# Side-chain changes in a nanobody against a universal stress protein

The target is a universal stress protein from the Burkholderia cepacia complex.

Target sequence: MNIGTSPVQAVRAPQRVLIAVDGSEIALDALRTGLTFSRADTEFRAIYVVDPPPMLGDFVLGGALEEALIGEGNHVLQGATAILEGTARHAQSQLIHADRTGADVSHLIVRDALEWNADMIVMGTHGRRGVTGWLVGSVAGRVARITKTPVLLVHASRA

Starting nanobody, numbered sequentially along the chain: QVQLVESGGGSVQAGGSLRLSCVASGDTFGIILVGWFRQAPGKEREGVAALDVRFGKPYYADSVKGRFTVSLDNAKNTVYLQMNSLKPEDTALYYCAAFARGYGGLSGRQVDAYWGQGTQVTVSA

This is the structural model for those sequences.
Amino acid sequence: MNIGTSPVQAVRAPQRVLIAVDGSEIALDALRTGLTFSRADTEFRAIYVVDPPPMLGDFVLGGALEEALIGEGNHVLQGATAILEGTARHAQSQLIHADRTGADVSHLIVRDALEWNADMIVMGTHGRRGVTGWLVGSVAGRVARITKTPVLLVHASRA
Amino acid sequence: QVQLVESGGGSVQAGGSLRLSCVASGDTFGIILVGWFRQAPGKEREGVAALDVRFGKPYYADSVKGRFTVSLDNAKNTVYLQMNSLKPEDTALYYCAAFARGYGGLSGRQVDAYWGQGTQVTVSA
Repeated sequence: MNIGTSPVQAVRAPQRVLIAVDGSEIALDALRTGLTFSRADTEFRAIYVVDPPPMLGDFVLGGALEEALIGEGNHVLQGATAILEGTARHAQSQLIHADRTGADVSHLIVRDALEWNADMIVMGTHGRRGVTGWLVGSVAGRVARITKTPVLLVHASRA
Repeated sequence: QVQLVESGGGSVQAGGSLRLSCVASGDTFGIILVGWFRQAPGKEREGVAALDVRFGKPYYADSVKGRFTVSLDNAKNTVYLQMNSLKPEDTALYYCAAFARGYGGLSGRQVDAYWGQGTQVTVSA
């Protein structure tokens, strides 16, 4: 009687794309790849997570390093949004501090995607080192494991 | 990937000056901060000065403000610590450290740290 099949839904380009950036060229390649799969009305949210190492404790170094990471994050996010807006995309950005909640970088990325209702998360991976290199960095790998949101992972090109 | 070589240490009388150098080589593109640390015998290591190498913003411990200046020579990949009005309590082993973006590390760390071997500064009364 019932054959147990549902209609196959058409594959659609994502409408809300979260881009996790870190100042690397692979993260920018990921952003550009996300643009390739987007529509003109796709909304983009670029995030940069500040997670200074706890190891130093020294105010001069710890404070300086945190401020340097904030400065990098602001610079990177400005560049990312400029690229997106240069293609007439709606873009927003957010600097996220890891020390506020105790959550690791991967969890913060997944939580931001959820709270913003992202349809896709786009990230670069750790670049390959020949055929024996890592395929996916620990942050990207953990994001892919813990989120239900589709994840596009972009690898570095090798000559 | 980054190697750091300090130089410029030595012995001086109180009130004297020294300039330390930290030459960076290897994959220096990702360096965001260079810091100077010191450790005297029997004391904990402490941060002395740091420089955001992209924007040129310096940072100083209160104990050295006005006496020490950190600067960068991009052409030589070298960060300097100019130490003036030296005091006996400035006697220590001085290290430079470079902090570079780390991507996708096993621990999830955002920054990799590279350390020099240290150069001794001795200030006599």

Nothing here has been assayed: all structures and effects on binding are computed predictions.

## CDR1 and the CDR3 loop

The first mutant changes L to R at position 33 of the binder, where the CDR1 leucine rests on target helix residues A64 and L65. The predicted complex is far looser than with the starting design, which remains the current lead. No reliable pose emerges, perhaps because a long, charged side chain suits this nonpolar patch poorly.

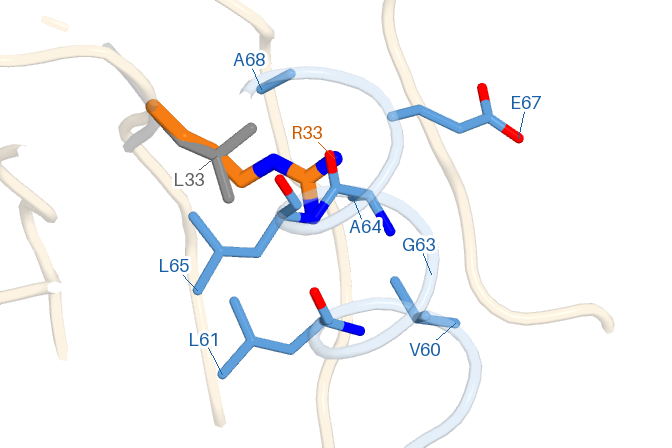
L to R at position 33, overlaid on the earlier pose, with the old side chain gray, the new one orange and target residues, including A64 and L65, blue. The close-ups each come from a single predicted structure, whose polar contacts are dashed; a bond that most other predictions lack is treated as absent in the text.

In CDR3, F to V at position 99 accompanies R to H at position 101. F99 touches target L56 and L65, and R101 forms a salt bridge with target E72. According to the prediction, this mutant binds about as well as the current lead. V99 keeps only target L65, while H101 hydrogen-bonds to target E72, R128 and R129, so gains may offset losses.

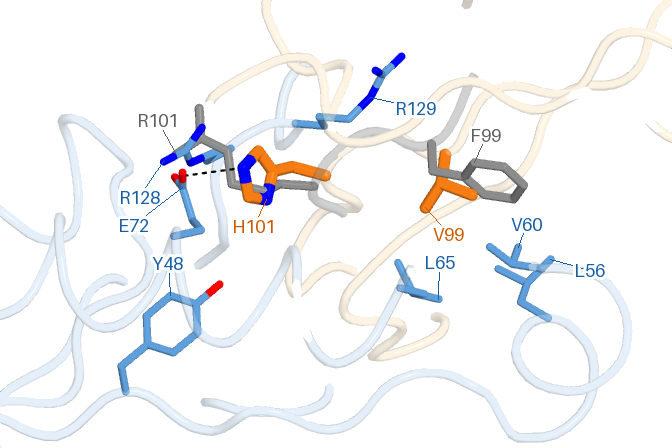
F to V at position 99 and R to H at position 101, near target L56, L65, E72 and R128.

G to T at position 104 and L to Y at position 106 replace residues that graze target G137 and S138, respectively. The pair is predicted to be neutral for binding. Y106 meets target V139, but binder V111 leaves target P53, suggesting an even exchange.

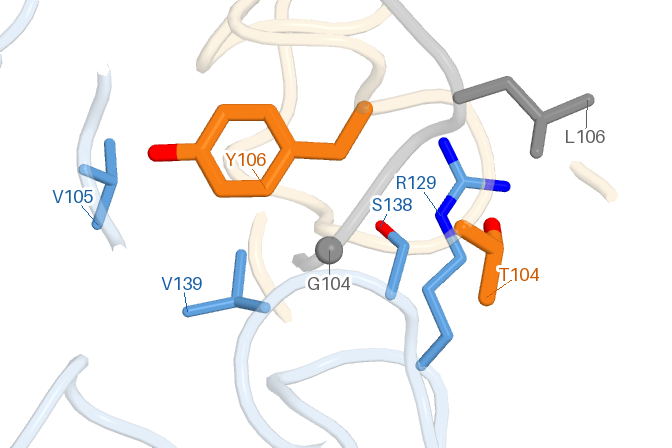
G to T at position 104 and L to Y at position 106, near target R129, S138 and V139.

Y to W at position 103 alters a residue without a stable target contact. The modelled complex is about as tight as with the current lead. Tryptophan finds no partner either, which probably explains the indifference.

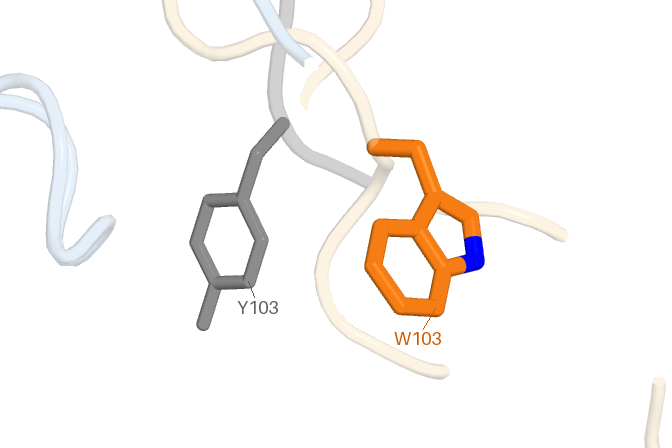
Y to W at position 103, with no target residue near enough to draw.

Y to R at position 103 comes with G to E at position 108, where glycine skims target D51, V105, S138 and V139. Predicted binding is essentially unchanged. Although the pose shifts, both new side chains only brush the target, presumably too lightly to matter.

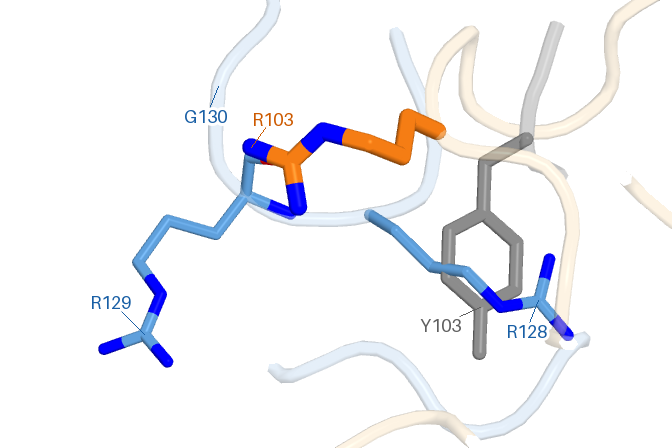
Y to R at position 103, near target R128, R129 and G130.

## The helix-facing side of CDR1 and CDR2

L to D at position 33 replaces the leucine lying against target A64 and L65 with an acid. The change is predicted to be highly detrimental to binding, and no dependable pose results. Since either charge fares badly, this site appears to need a nonpolar residue.

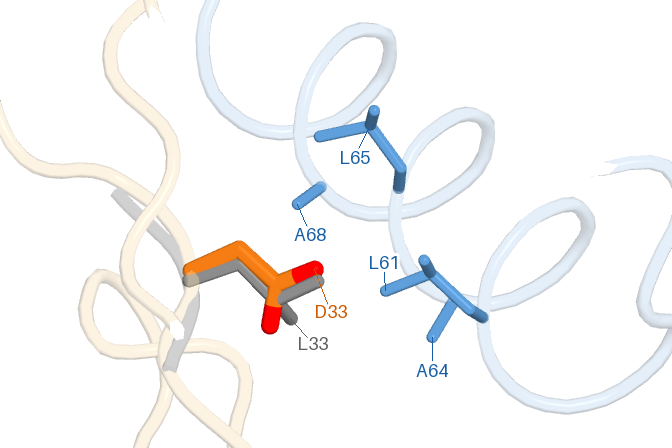
L to D at position 33, overlaid on the earlier pose beside target A64 and L65.

L to W at position 33 is combined with R to Q at position 54, whose CDR2 arginine pairs with target E72 and hydrogen-bonds to the backbone of target A68. The computed complex is far looser than with the current lead. Its pose is uncertain, and crowding by tryptophan, loss of the salt bridge or both could be responsible.

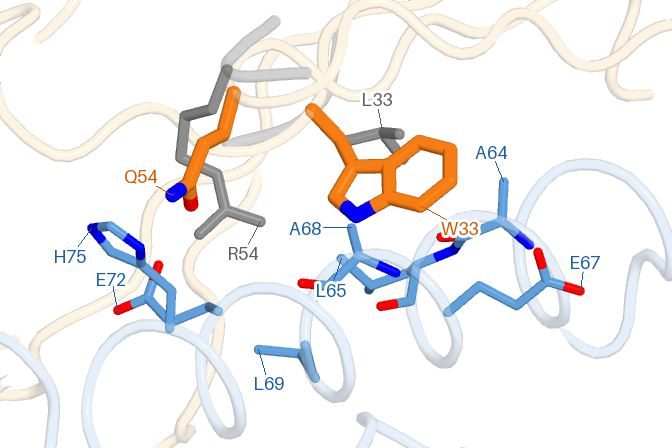
L to W at position 33 and R to Q at position 54, overlaid on the earlier pose near target L65, A68 and E72.

## The middle of CDR3 and position 52 of CDR2

G to I at position 105 is paired with A to V at position 113. The glycine backbone hydrogen-bonds to target S138, while the alanine has no steady partner. According to the prediction, this mutant binds better, and it becomes the current lead. Binder I105 settles against target V105, while V113 makes no lasting contact. The hydrophobic contact is a plausible cause, although neither change is tested alone.

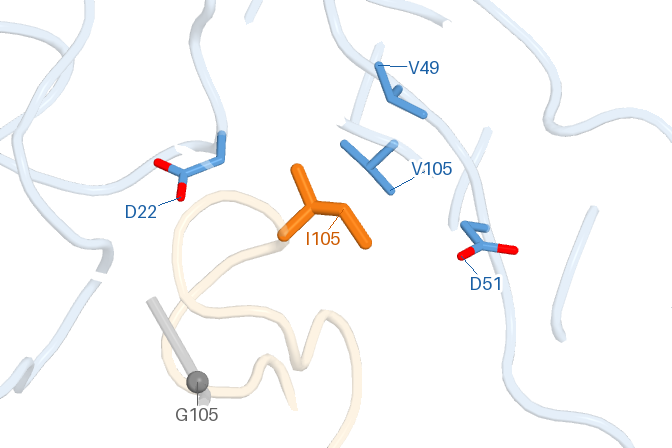
G to I at position 105, near target D22, V49, D51 and V105.

G to A at position 104 and G to I at position 108 replace glycines that lightly touch target D22 and R128, and target S138 and V139, respectively. Together they are predicted to be detrimental to binding. Neither new side chain gains a firm contact, so the loop may lose glycine's freedom without compensation.

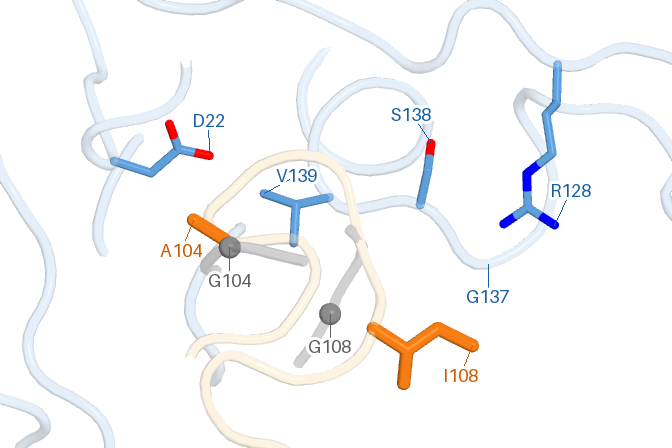
G to A at position 104 and G to I at position 108, near target D22, S138 and V139.

L to F at position 106 enlarges a residue that now touches target A20 and D22, with a backbone hydrogen bond to the latter. The complex is expected to be about as tight as with the current lead. The ring also reaches target V21, M123 and V139, but losing the hydrogen bond may cancel that gain.

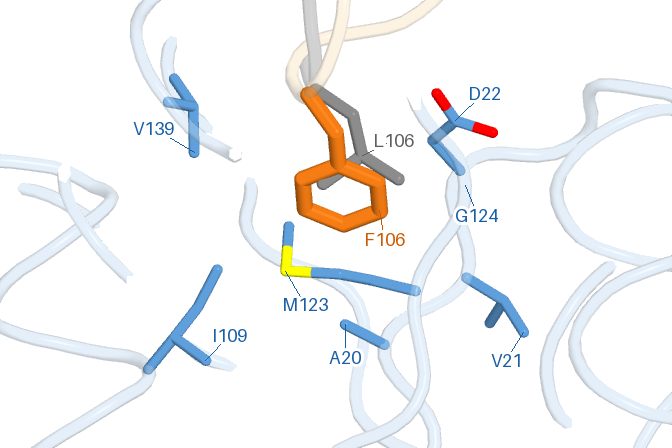
L to F at position 106, among target A20, V21, D22, M123 and V139.

D to I at position 52 joins G to D at position 108. Binder D52 only grazes target A68, as G108 does target S138 and V139. The mutant is predicted to bind better and becomes the current lead. I52 lies against target E67 and A68, and D108 hydrogen-bonds to target S138. Either may help, as may removing a negative charge near target E67.

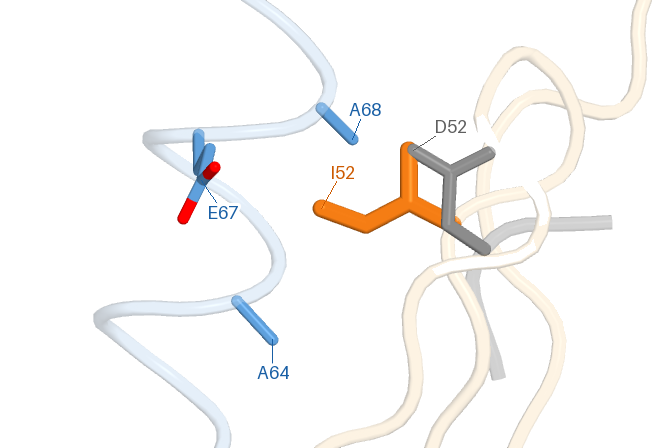
D to I at position 52, beside target A64, E67 and A68.

## The target helix and the loops at D22 and D51

L to V at position 33 shortens the side chain on target A64 and L65, while I to T at position 105 alters one now resting on target D22. The combination is predicted to weaken binding. V33 loses target A64, and T105 touches target V49 and hydrogen-bonds to the backbone of target V21, apparently too little to repay the reduced nonpolar surface.

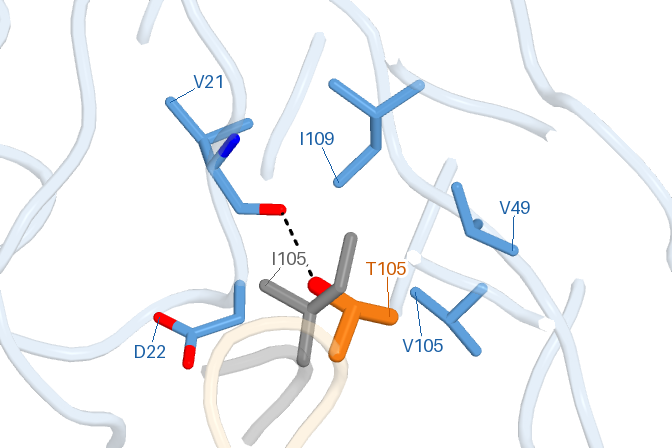
I to T at position 105, near target V21, D22 and V49.

The same two sites next receive L to D at position 33 and I to T at position 105. The modelled complex is far looser than with the current lead. D33 hydrogen-bonds to the backbone of target L65 but loses A64, and T105 again touches target V49. Only position 33 differs from the preceding mutant, so the larger loss probably reflects placing a charge on a nonpolar surface.

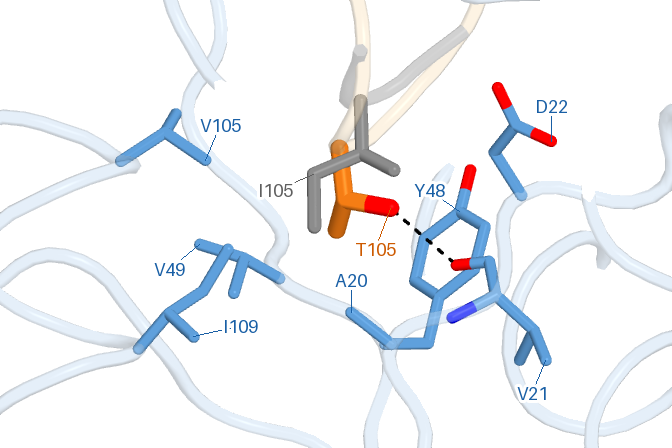
I to T at position 105, near target D22, Y48 and V49.

G to R at position 104 adds a side chain where glycine barely reaches target D22. According to the prediction, the mutant binds better, and it becomes the current lead. R104 forms a salt bridge with target D51 and leans on target V105. The pose shifts, bringing binder Y103 onto target D22 and framework F37 and R45 onto target F59, so both charge pairing and repositioning may contribute.

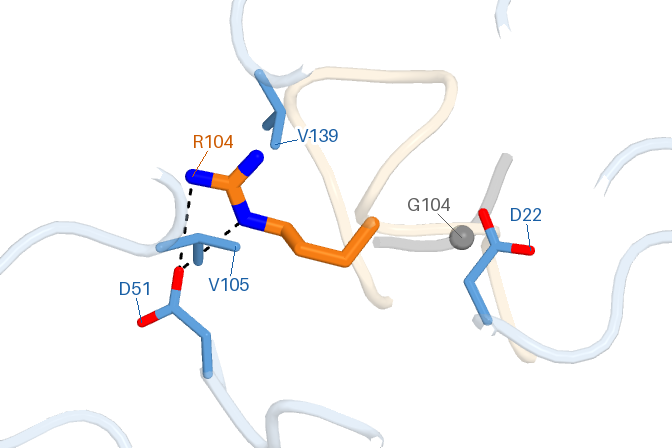
G to R at position 104, near target D22, D51 and V105.

I to T at position 32 accompanies Y to S at position 103. The isoleucine touches target A68, L69 and E72, and the tyrosine now covers target D22, G23 and S24. The pair is predicted to be strongly detrimental to binding. T32 retains only target E72, S103 has no stable contact, and binder R104 and I105 also lose interactions. The smaller, polar residues probably leave both patches poorly covered.

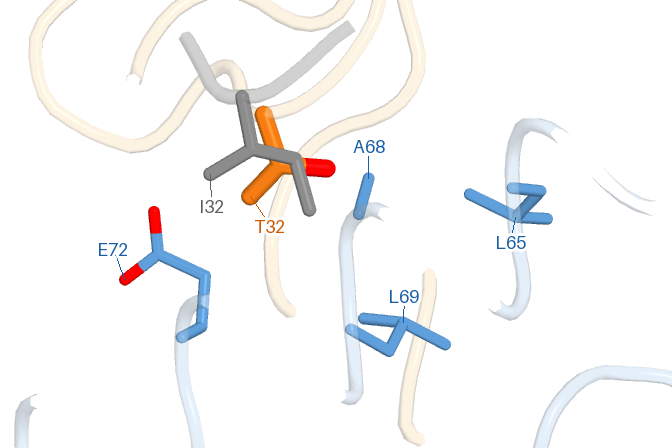
I to T at position 32, beside target A68, L69 and E72.

Y to V at position 59 comes with V to I at position 113. The CDR2 tyrosine touches target L61 and A64 and hydrogen-bonds to E67, while V113 now meets target L56. The predicted complex is about as tight as with the current lead. Of these contacts only A64 survives, but binder F37 gains target L61 and I52 gains target A64, possibly compensating.

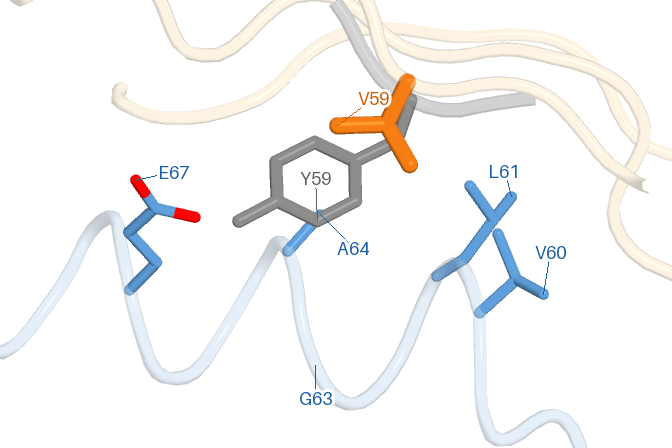
Y to V at position 59, near target L61, A64 and E67.

L to I at position 33 and R to H at position 104 replace the leucine on target A64 and L65 and the arginine on target D51 and V105. The mutant is predicted to bind worse than the current lead. I33 adds target L61 and A68, and H104 touches target D22, Y48, V49 and V105. The lost salt bridge to D51 may outweigh these contacts, though isoleucine's branching could also matter.

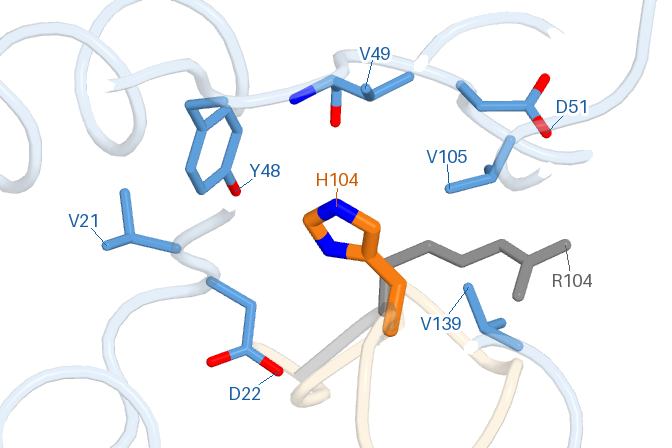
R to H at position 104, near target D22, Y48, V49 and D51.

F to Y at position 55 alters a ring resting on target G71, and Y to L at position 103 removes the one covering target D22 to S24. Relative to the current lead, the pair is expected to be detrimental to binding. Y55 keeps its contact, whereas L103 merely brushes target R128 and binder R104 loses its salt bridge. This points to position 103 without isolating it.

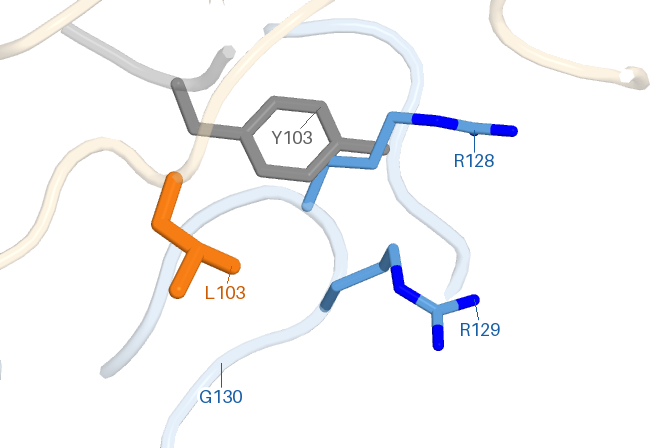
Y to L at position 103, near target R128, R129 and G130.

## The interface as a whole

The best design carries D to I at position 52, G to R at 104, G to I at 105, G to D at 108 and A to V at 113. It is predicted to bind far better than the starting nanobody, with a confidently modelled interface.

Final sequence: QVQLVESGGGSVQAGGSLRLSCVASGDTFGIILVGWFRQAPGKEREGVAALIVRFGKPYYADSVKGRFTVSLDNAKNTVYLQMNSLKPEDTALYYCAAFARGYRILSDRQVDVYWGQGTQVTVSA

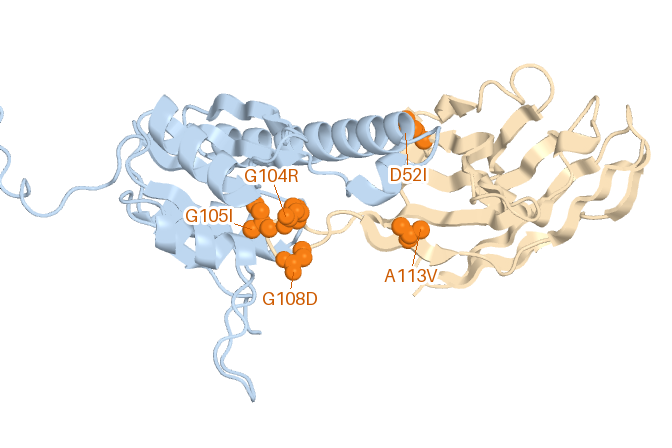
The whole final complex, with the target pale blue, the binder pale orange and the changed side chains as orange spheres.

Along the target helix from A64 to H75, the predictions favor nonpolar binder residues at positions 32, 33 and 52, most clearly leucine at 33. Basic residues border this patch, with binder K57 pairing with target E67, and R54 and R101 with target E72. In CDR3, they favor arginine at 104 opposite target D51 and, on the weaker evidence of paired changes, isoleucine at 105, aspartate at 108 and tyrosine at 103 once it reaches the target's D22 loop.

Binder positions 59, 99 and 106 appear more tolerant, and extra contacts alone do not ensure better predicted binding. The predictions argue most firmly against charge at position 33. They also disfavor the combinations that reshape that leucine, shrink I32 and Y103, or break the salt bridge between binder R104 and target D51.